The target is a DUF6036 domain-containing protein from Acidobacteriota.

Target sequence: MKDQIEVLLSVVRVLDDLQIPYIVVGSVASSLQGFSRATADVDIVVDIHLEQAAPLFAALKDEYYIDEQAIRRAISLRRSFNAINFDSLSKIDVYVIKDDEFSRQELERRRLEALLPGDEMGKVYIASPEDTVLSKLRWYRRGGEVSERQLSDVVGVLKVQSGRLDLEHMRAWADRLDVRDLLEQLLKESAII

Starting nanobody, numbered sequentially along the chain: QVQLQESGGGLVQAGGSLRLSCVASGRRLSDLNNVWFRQAPGKERKFVAAIFDGRISYAESVKGRFTISRDNAKNTVHLQMNSLKPEDTAVYYCHSFILNTDEEYWGKGTQVTVSS

The two are predicted to dock like this:
Amino acid sequence: MKDQIEVLLSVVRVLDDLQIPYIVVGSVASSLQGFSRATADVDIVVDIHLEQAAPLFAALKDEYYIDEQAIRRAISLRRSFNAINFDSLSKIDVYVIKDDEFSRQELERRRLEALLPGDEMGKVYIASPEDTVLSKLRWYRRGGEVSERQLSDVVGVLKVQSGRLDLEHMRAWADRLDVRDLLEQLLKESAII
Amino acid sequence: QVQLQESGGGLVQAGGSLRLSCVASGRRLSDLNNVWFRQAPGKERKFVAAIFDGRISYAESVKGRFTISRDNAKNTVHLQMNSLKPEDTAVYYCHSFILNTDEEYWGKGTQVTVSS
Repeated sequence: MKDQIEVLLSVVRVLDDLQIPYIVVGSVASSLQGFSRATADVDIVVDIHLEQAAPLFAALKDEYYIDEQAIRRAISLRRSFNAINFDSLSKIDVYVIKDDEFSRQELERRRLEALLPGDEMGKVYIASPEDTVLSKLRWYRRGGEVSERQLSDVVGVLKVQSGRLDLEHMRAWADRLDVRDLLEQLLKESAII
Repeated sequence: QVQLQESGGGLVQAGGSLRLSCVASGRRLSDLNNVWFRQAPGKERKFVAAIFDGRISYAESVKGRFTISRDNAKNTVHLQMNSLKPEDTAVYYCHSFILNTDEEYWGKGTQVTVSS
């Protein structure tokens, strides 16, 4: 966790310096919003354009094993690329934002949150708790519905965020993402409804 | 059918040296990133040393004592371990991968035991 936090903060500072909008997603987001757990993965969604590929590579290449052509391909195809910190071997998975309505509203709804208690470490943009749940359910379904870790993360967010979730937003999007059945099951199991 | 096989482990007294080798078949190690990991009993697997696109990195706990190298003619990656300490006791694993792909390979590991 410590190495992943340091790596995340260093990458986010570069994204901010280059004015590249971003969202921290995945298990880091769910650990802050639900039950904390150790995670190997740092996942970041970026709203990046092709002209920003070279500056991003230049800013990271001395500290990270990173491939400029992979960045360019990820931008062109709206896919992903990886970077690995040379000193810690912490891996960051960087996803180029999809050009669809869910992804745009996820970016608009991002929240600025501290990674550690207090303000000493600064703050990063994190997916909303509602969208963290929705994204994990979508991934879970597309991954063959076998990852108990993904479900456990969702249950943690639902329980910790109980009473503060926009259920109307979640249900509407769960219908559109074809995960409504999963959402209702987990709400019931988490004693939300 | 790529295979990585480690050798050179064993029992050694503190202060001693060992040289680990990882031989690959089915793939050229020069086309891959090459990493040594180690895992002590009951602990998580930890990074030791790596060759990334010609750049070499070491975990802080082994800097100055361990040296990673690659012999392309023999398709072998080595880990020269000097000034060994009891805390270096672990199973050492060879790992190779390509960034931005799902291509990765692991060896079965070789035991290194450093007695006090």

All structures and substitution effects here are computed predictions, not measurements.

Problem: Binder L99, in CDR3, packs against target Y65, I66, N82 and I84. What does L99Y do?

Solution: It is predicted to be very harmful, leaving no reliable binding pose. Tyrosine's rigid ring may be too bulky for the space leucine fills.

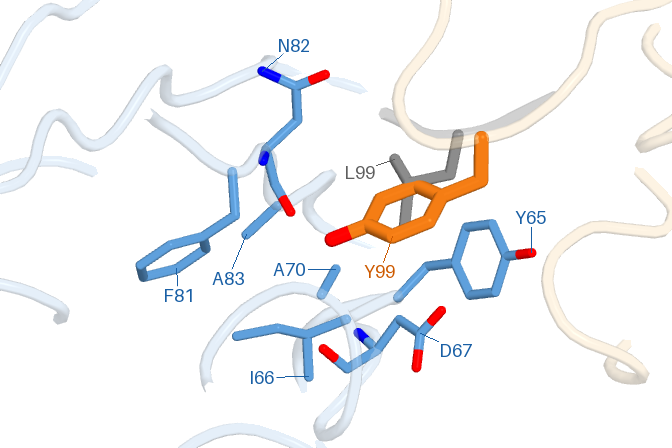
L99Y near target Y65, I66 and N82, with the old side chain gray, the new one orange and target residues blue. Only one of the repeated predictions is pictured each time, with dashes for its possible hydrogen bonds; some don't hold up in repeat predictions, and the text doesn't count them.

Problem: Binder T101, in CDR3, has no consistent target contact. How does T101S fare?

Solution: Predicted binding is stronger, and this variant becomes the current lead. Serine only grazes target N82, which explains little. Losing threonine's methyl group may help the loop settle.

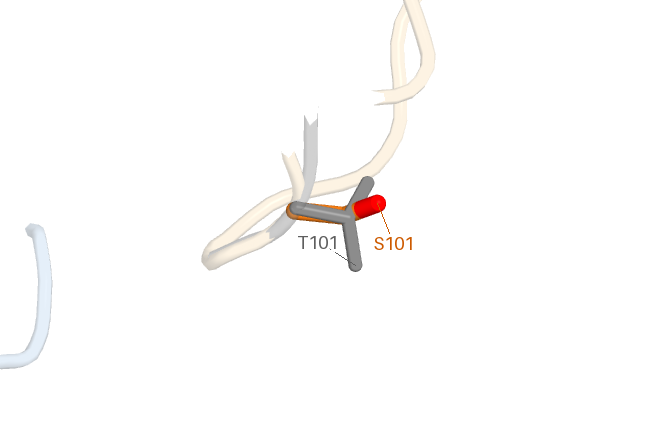
T101S, with no target residue close enough to draw.

Problem: What if L99F places a ring without a hydroxyl where binder L99 meets target Y65, I66, N82 and I84?

Solution: Predicted binding is much weaker, with no dependable pose. Both phenylalanine and tyrosine do poorly, which points to the ring's size or shape.

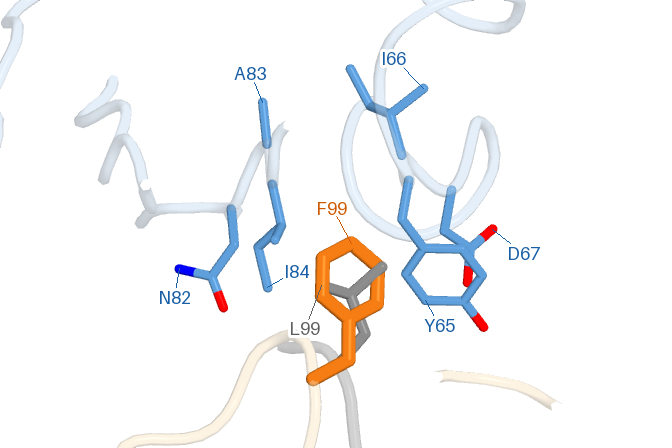
L99F near target Y65, I66, N82 and I84.

Problem: Binder F52, in CDR2, rests on target Y65, F86 and L89. What follows from F52D?

Solution: The substitution is predicted to be very harmful, and the binder's placement becomes uncertain. Aspartate probably sacrifices hydrophobic packing while burying an unpartnered charge.

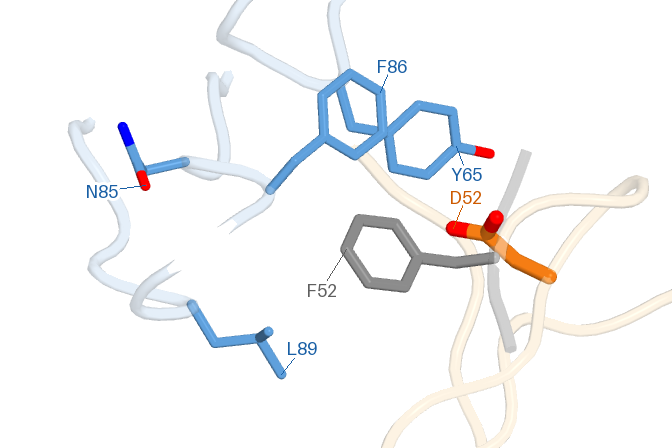
F52D near target Y65, F86 and L89.

Problem: Binder F97, in CDR3, lies against target I84. How does adding a hydroxyl through F97Y affect binding?

Solution: Predicted binding is far weaker, and no clear pose emerges. The hydroxyl may lack room or a hydrogen-bond partner beside this nonpolar residue.

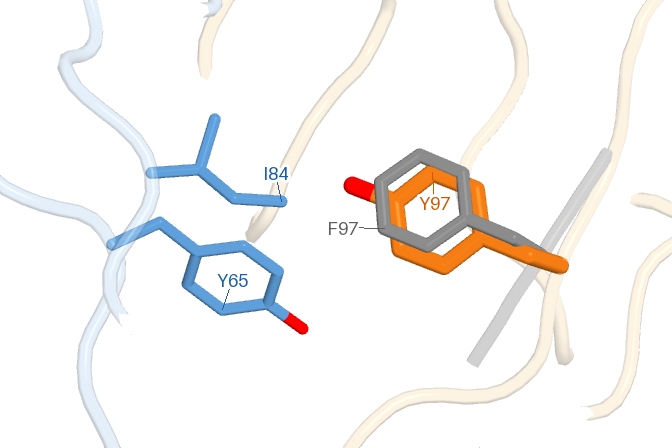
F97Y near target Y65 and I84.

Problem: Binder D53, in CDR2, touches target Y65 and F86 in the current lead. What does D53I do?

Solution: It is predicted to be strongly harmful, with no well-defined complex. Despite the aromatic neighbors, this position may need aspartate's polarity or its ability to support a tight turn.

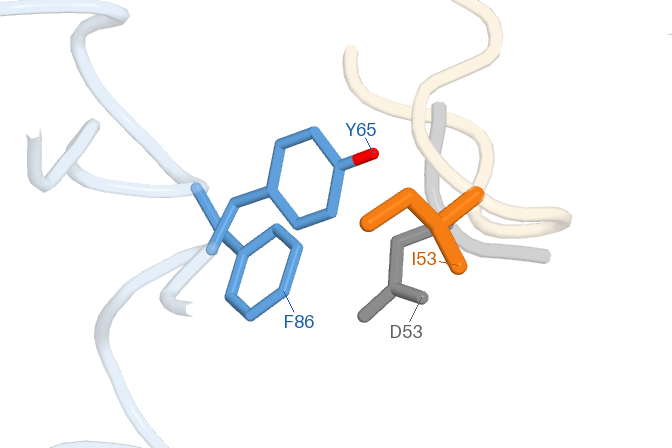
D53I near target Y65 and F86.

Problem: Binder S57, in CDR2, hydrogen-bonds to the backbone of target F86. How does S57Y fare?

Solution: Predicted binding is much weaker, and the pose is unreliable. Tyrosine also has a hydroxyl, but probably holds it too far out to make serine's bond.

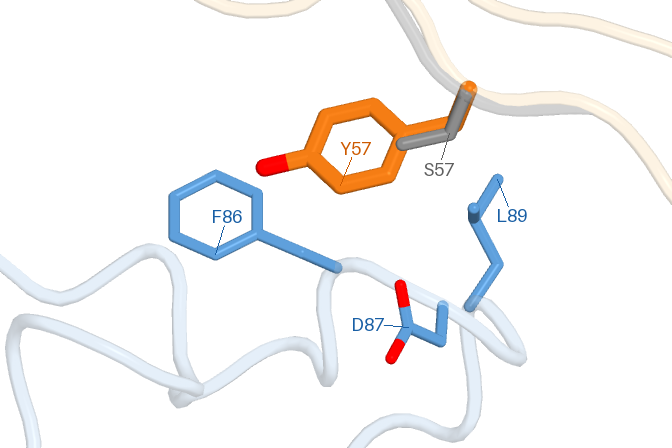
S57Y near target F86, D87 and L89.

Problem: Binder S101 just brushes target N82. What happens with the long, positive side chain of S101R?

Solution: The substitution is predicted to be very harmful, yielding no trustworthy pose. So faint a contact cannot explain this, though serine's advantage over both threonine and arginine suggests that small size suits the loop.

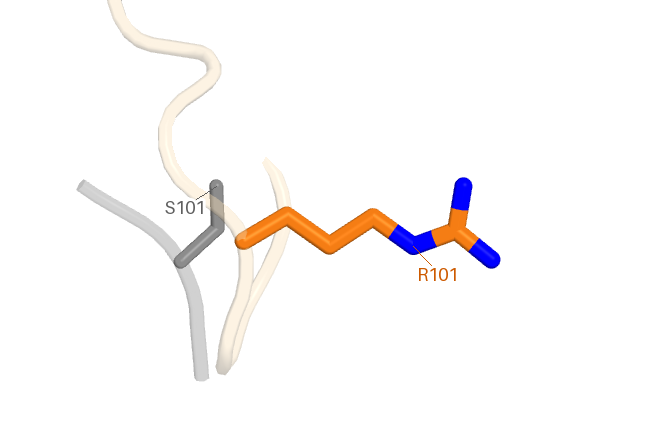
S101R, with no target residue near enough to show.

Problem: What does S57D do at the site where binder S57 bonds to the backbone of target F86?

Solution: Predicted binding is far weaker, without a settled pose. Aspartate is compact but normally cannot donate a hydrogen bond, so the site may require both serine's short reach and its hydroxyl.

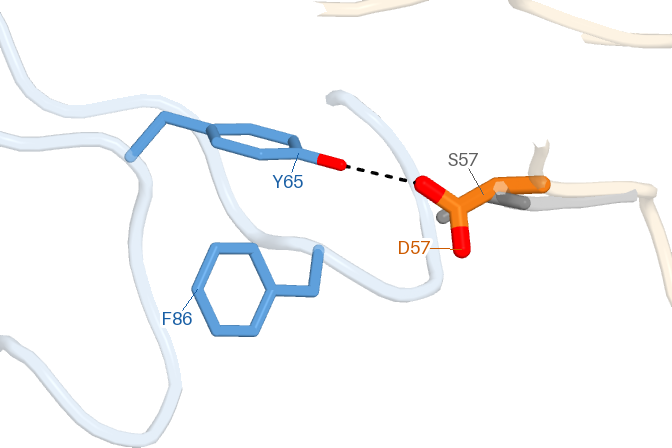
S57D near target Y65 and F86.

Problem: Binder N100, in CDR3, packs against target A70 and F81 and exchanges hydrogen bonds with target N82, each side chain reaching the other's backbone. What follows from N100Y?

Solution: It is predicted to be very harmful. The binder adopts a different pose, with Y100 against target V25, G26, D43, Y95 and W139. Tyrosine likely cannot reproduce the close pairing that anchors the original arrangement.

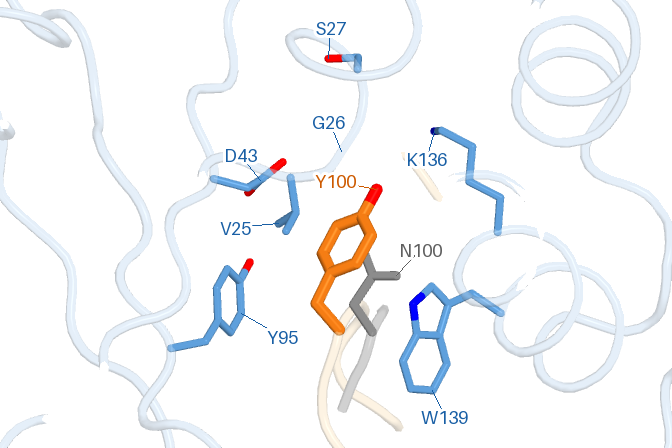
N100Y with target V25, G26, D43, Y95 and W139.

Problem: L99M puts a flexible, unbranched chain where binder L99 contacts target Y65, I66, N82 and I84. How does it fare?

Solution: Predicted binding is weaker, though less severely than with the rings. Methionine retains Y65, N82 and I84 but misses I66, suggesting that leucine's branched tip fits better.

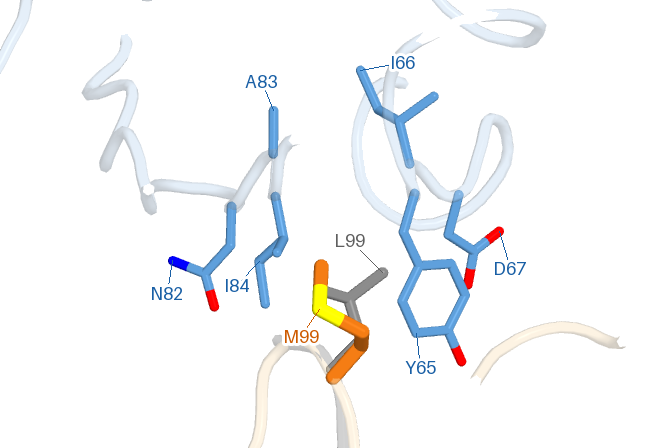
L99M near target Y65, I66, N82 and I84.

Problem: What does F97M do to the packing of binder F97 on target I84?

Solution: It is predicted to be strongly harmful, and no convincing pose remains. Together with the tyrosine variant, this suggests a need for a flat, wholly nonpolar ring.

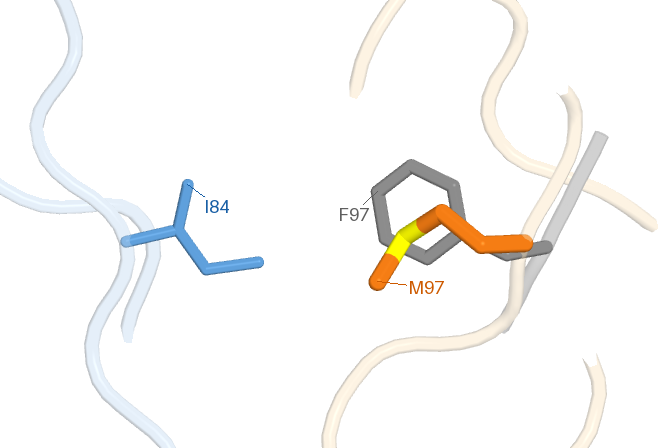
F97M beside target I84.

Problem: L99V shortens the binder side chain lying against target Y65, I66, N82 and I84. What is the effect?

Solution: Predicted binding is weaker. Valine keeps the other contacts but, like methionine, loses I66, probably through insufficient reach. Binder N33 also loses its packing and hydrogen bond with target Y65, and binder V35 leaves target L89. A new hydrogen bond from binder E44 to the target M1 backbone and packing of binder F52 on target I84 apparently do not compensate.

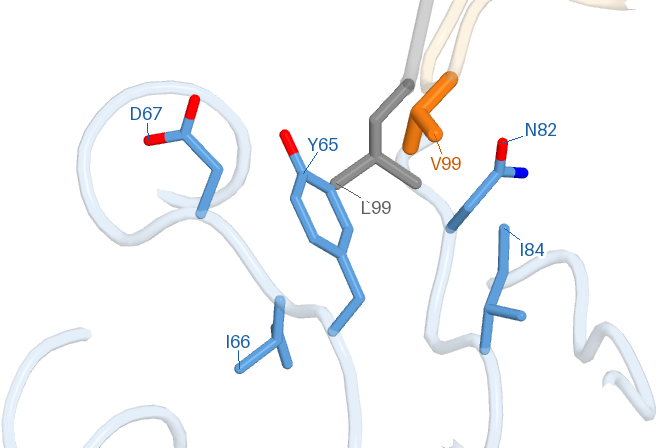
L99V near target Y65, I66, N82 and I84.

Problem: What happens when L99G removes the binder side chain touching target Y65, I66, N82 and I84?

Solution: The substitution is predicted to be very harmful, leaving the binder without a clear placement. Glycine presumably opens a cavity and loosens CDR3.

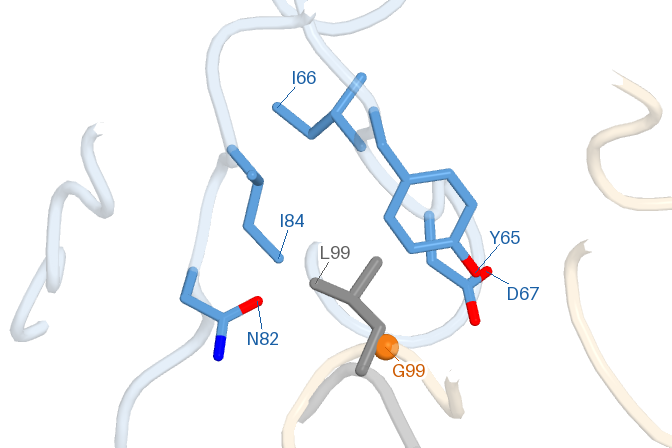
L99G near target Y65, I66, N82 and I84.

Problem: Binder G54, in CDR2, makes no lasting target contact. What does G54D do?

Solution: It is predicted to be helpful and joins T101S in the current lead. D54 has no persistent contact either, but neighboring binder D53 gains a hydrogen bond to target Y65. The benefit may come indirectly, through the shape of the loop.

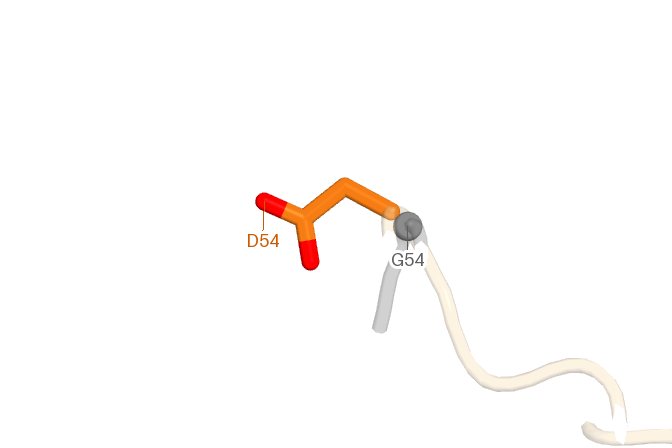
G54D, with no target residue within drawing range.

Problem: In the current lead, binder F52 contacts target Y65, I84, F86 and L89. How does F52W fare?

Solution: Predicted binding is much weaker, and no credible pose is found. Tryptophan's double ring probably overfills this hydrophobic patch.

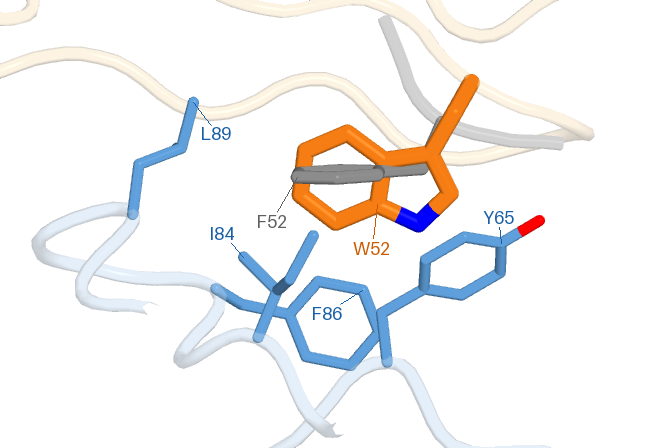
F52W near target Y65, I84, F86 and L89.

Problem: What if F52L replaces the same binder ring, lying against target Y65, I84, F86 and L89, with a branched aliphatic chain?

Solution: Predicted binding is stronger, making this variant the current lead. Leucine keeps Y65, F86 and L89 but gives up I84, and binder D53 loses its hydrogen bond to target Y65. These losses do not explain the gain. Considering aspartate and tryptophan too, a moderately sized hydrophobic residue seems to fit best.

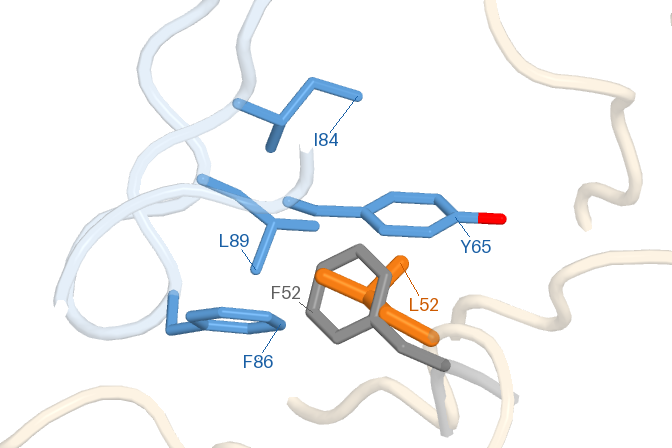
F52L near target Y65, I84, F86 and L89.

The best design overall is F52L+G54D+T101S, whose predicted binding is much stronger than the starting nanobody's and whose modelled interface is confident.

Final sequence: QVQLQESGGGLVQAGGSLRLSCVASGRRLSDLNNVWFRQAPGKERKFVAAILDDRISYAESVKGRFTISRDNAKNTVHLQMNSLKPEDTAVYYCHSFILNSDEEYWGKGTQVTVSS

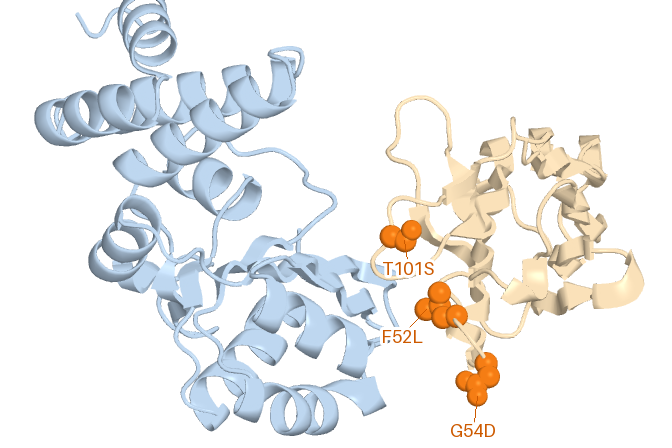
The final complex, with the target pale blue, the binder pale orange and the substituted side chains as orange spheres.

The predictions favor a binder that covers target Y65, I84, F86 and L89 with closely sized nonpolar side chains. In the binder, that means leucine at 52, phenylalanine at 97 against target I84, and leucine at 99, which also reaches target I66. Binder V35, F47 and A50 add packing on target L89, although these positions are untested.

Around that core, the predictions favor short polar residues in the binder: S57 for the target F86 backbone, N100 for target N82, and D53 beside target Y65. Binder N33 and R55, also untested, hydrogen-bond to target Y65 and the target D62 backbone, respectively. Aspartate at 54 and serine at 101 are predicted to help despite little or no direct contact.

The predictions argue against rings or shorter side chains at binder position 99, methionine at 97 or 99, aspartate at 52 or 57, isoleucine at 53, and added bulk at 52, 57, 97, 100 or 101.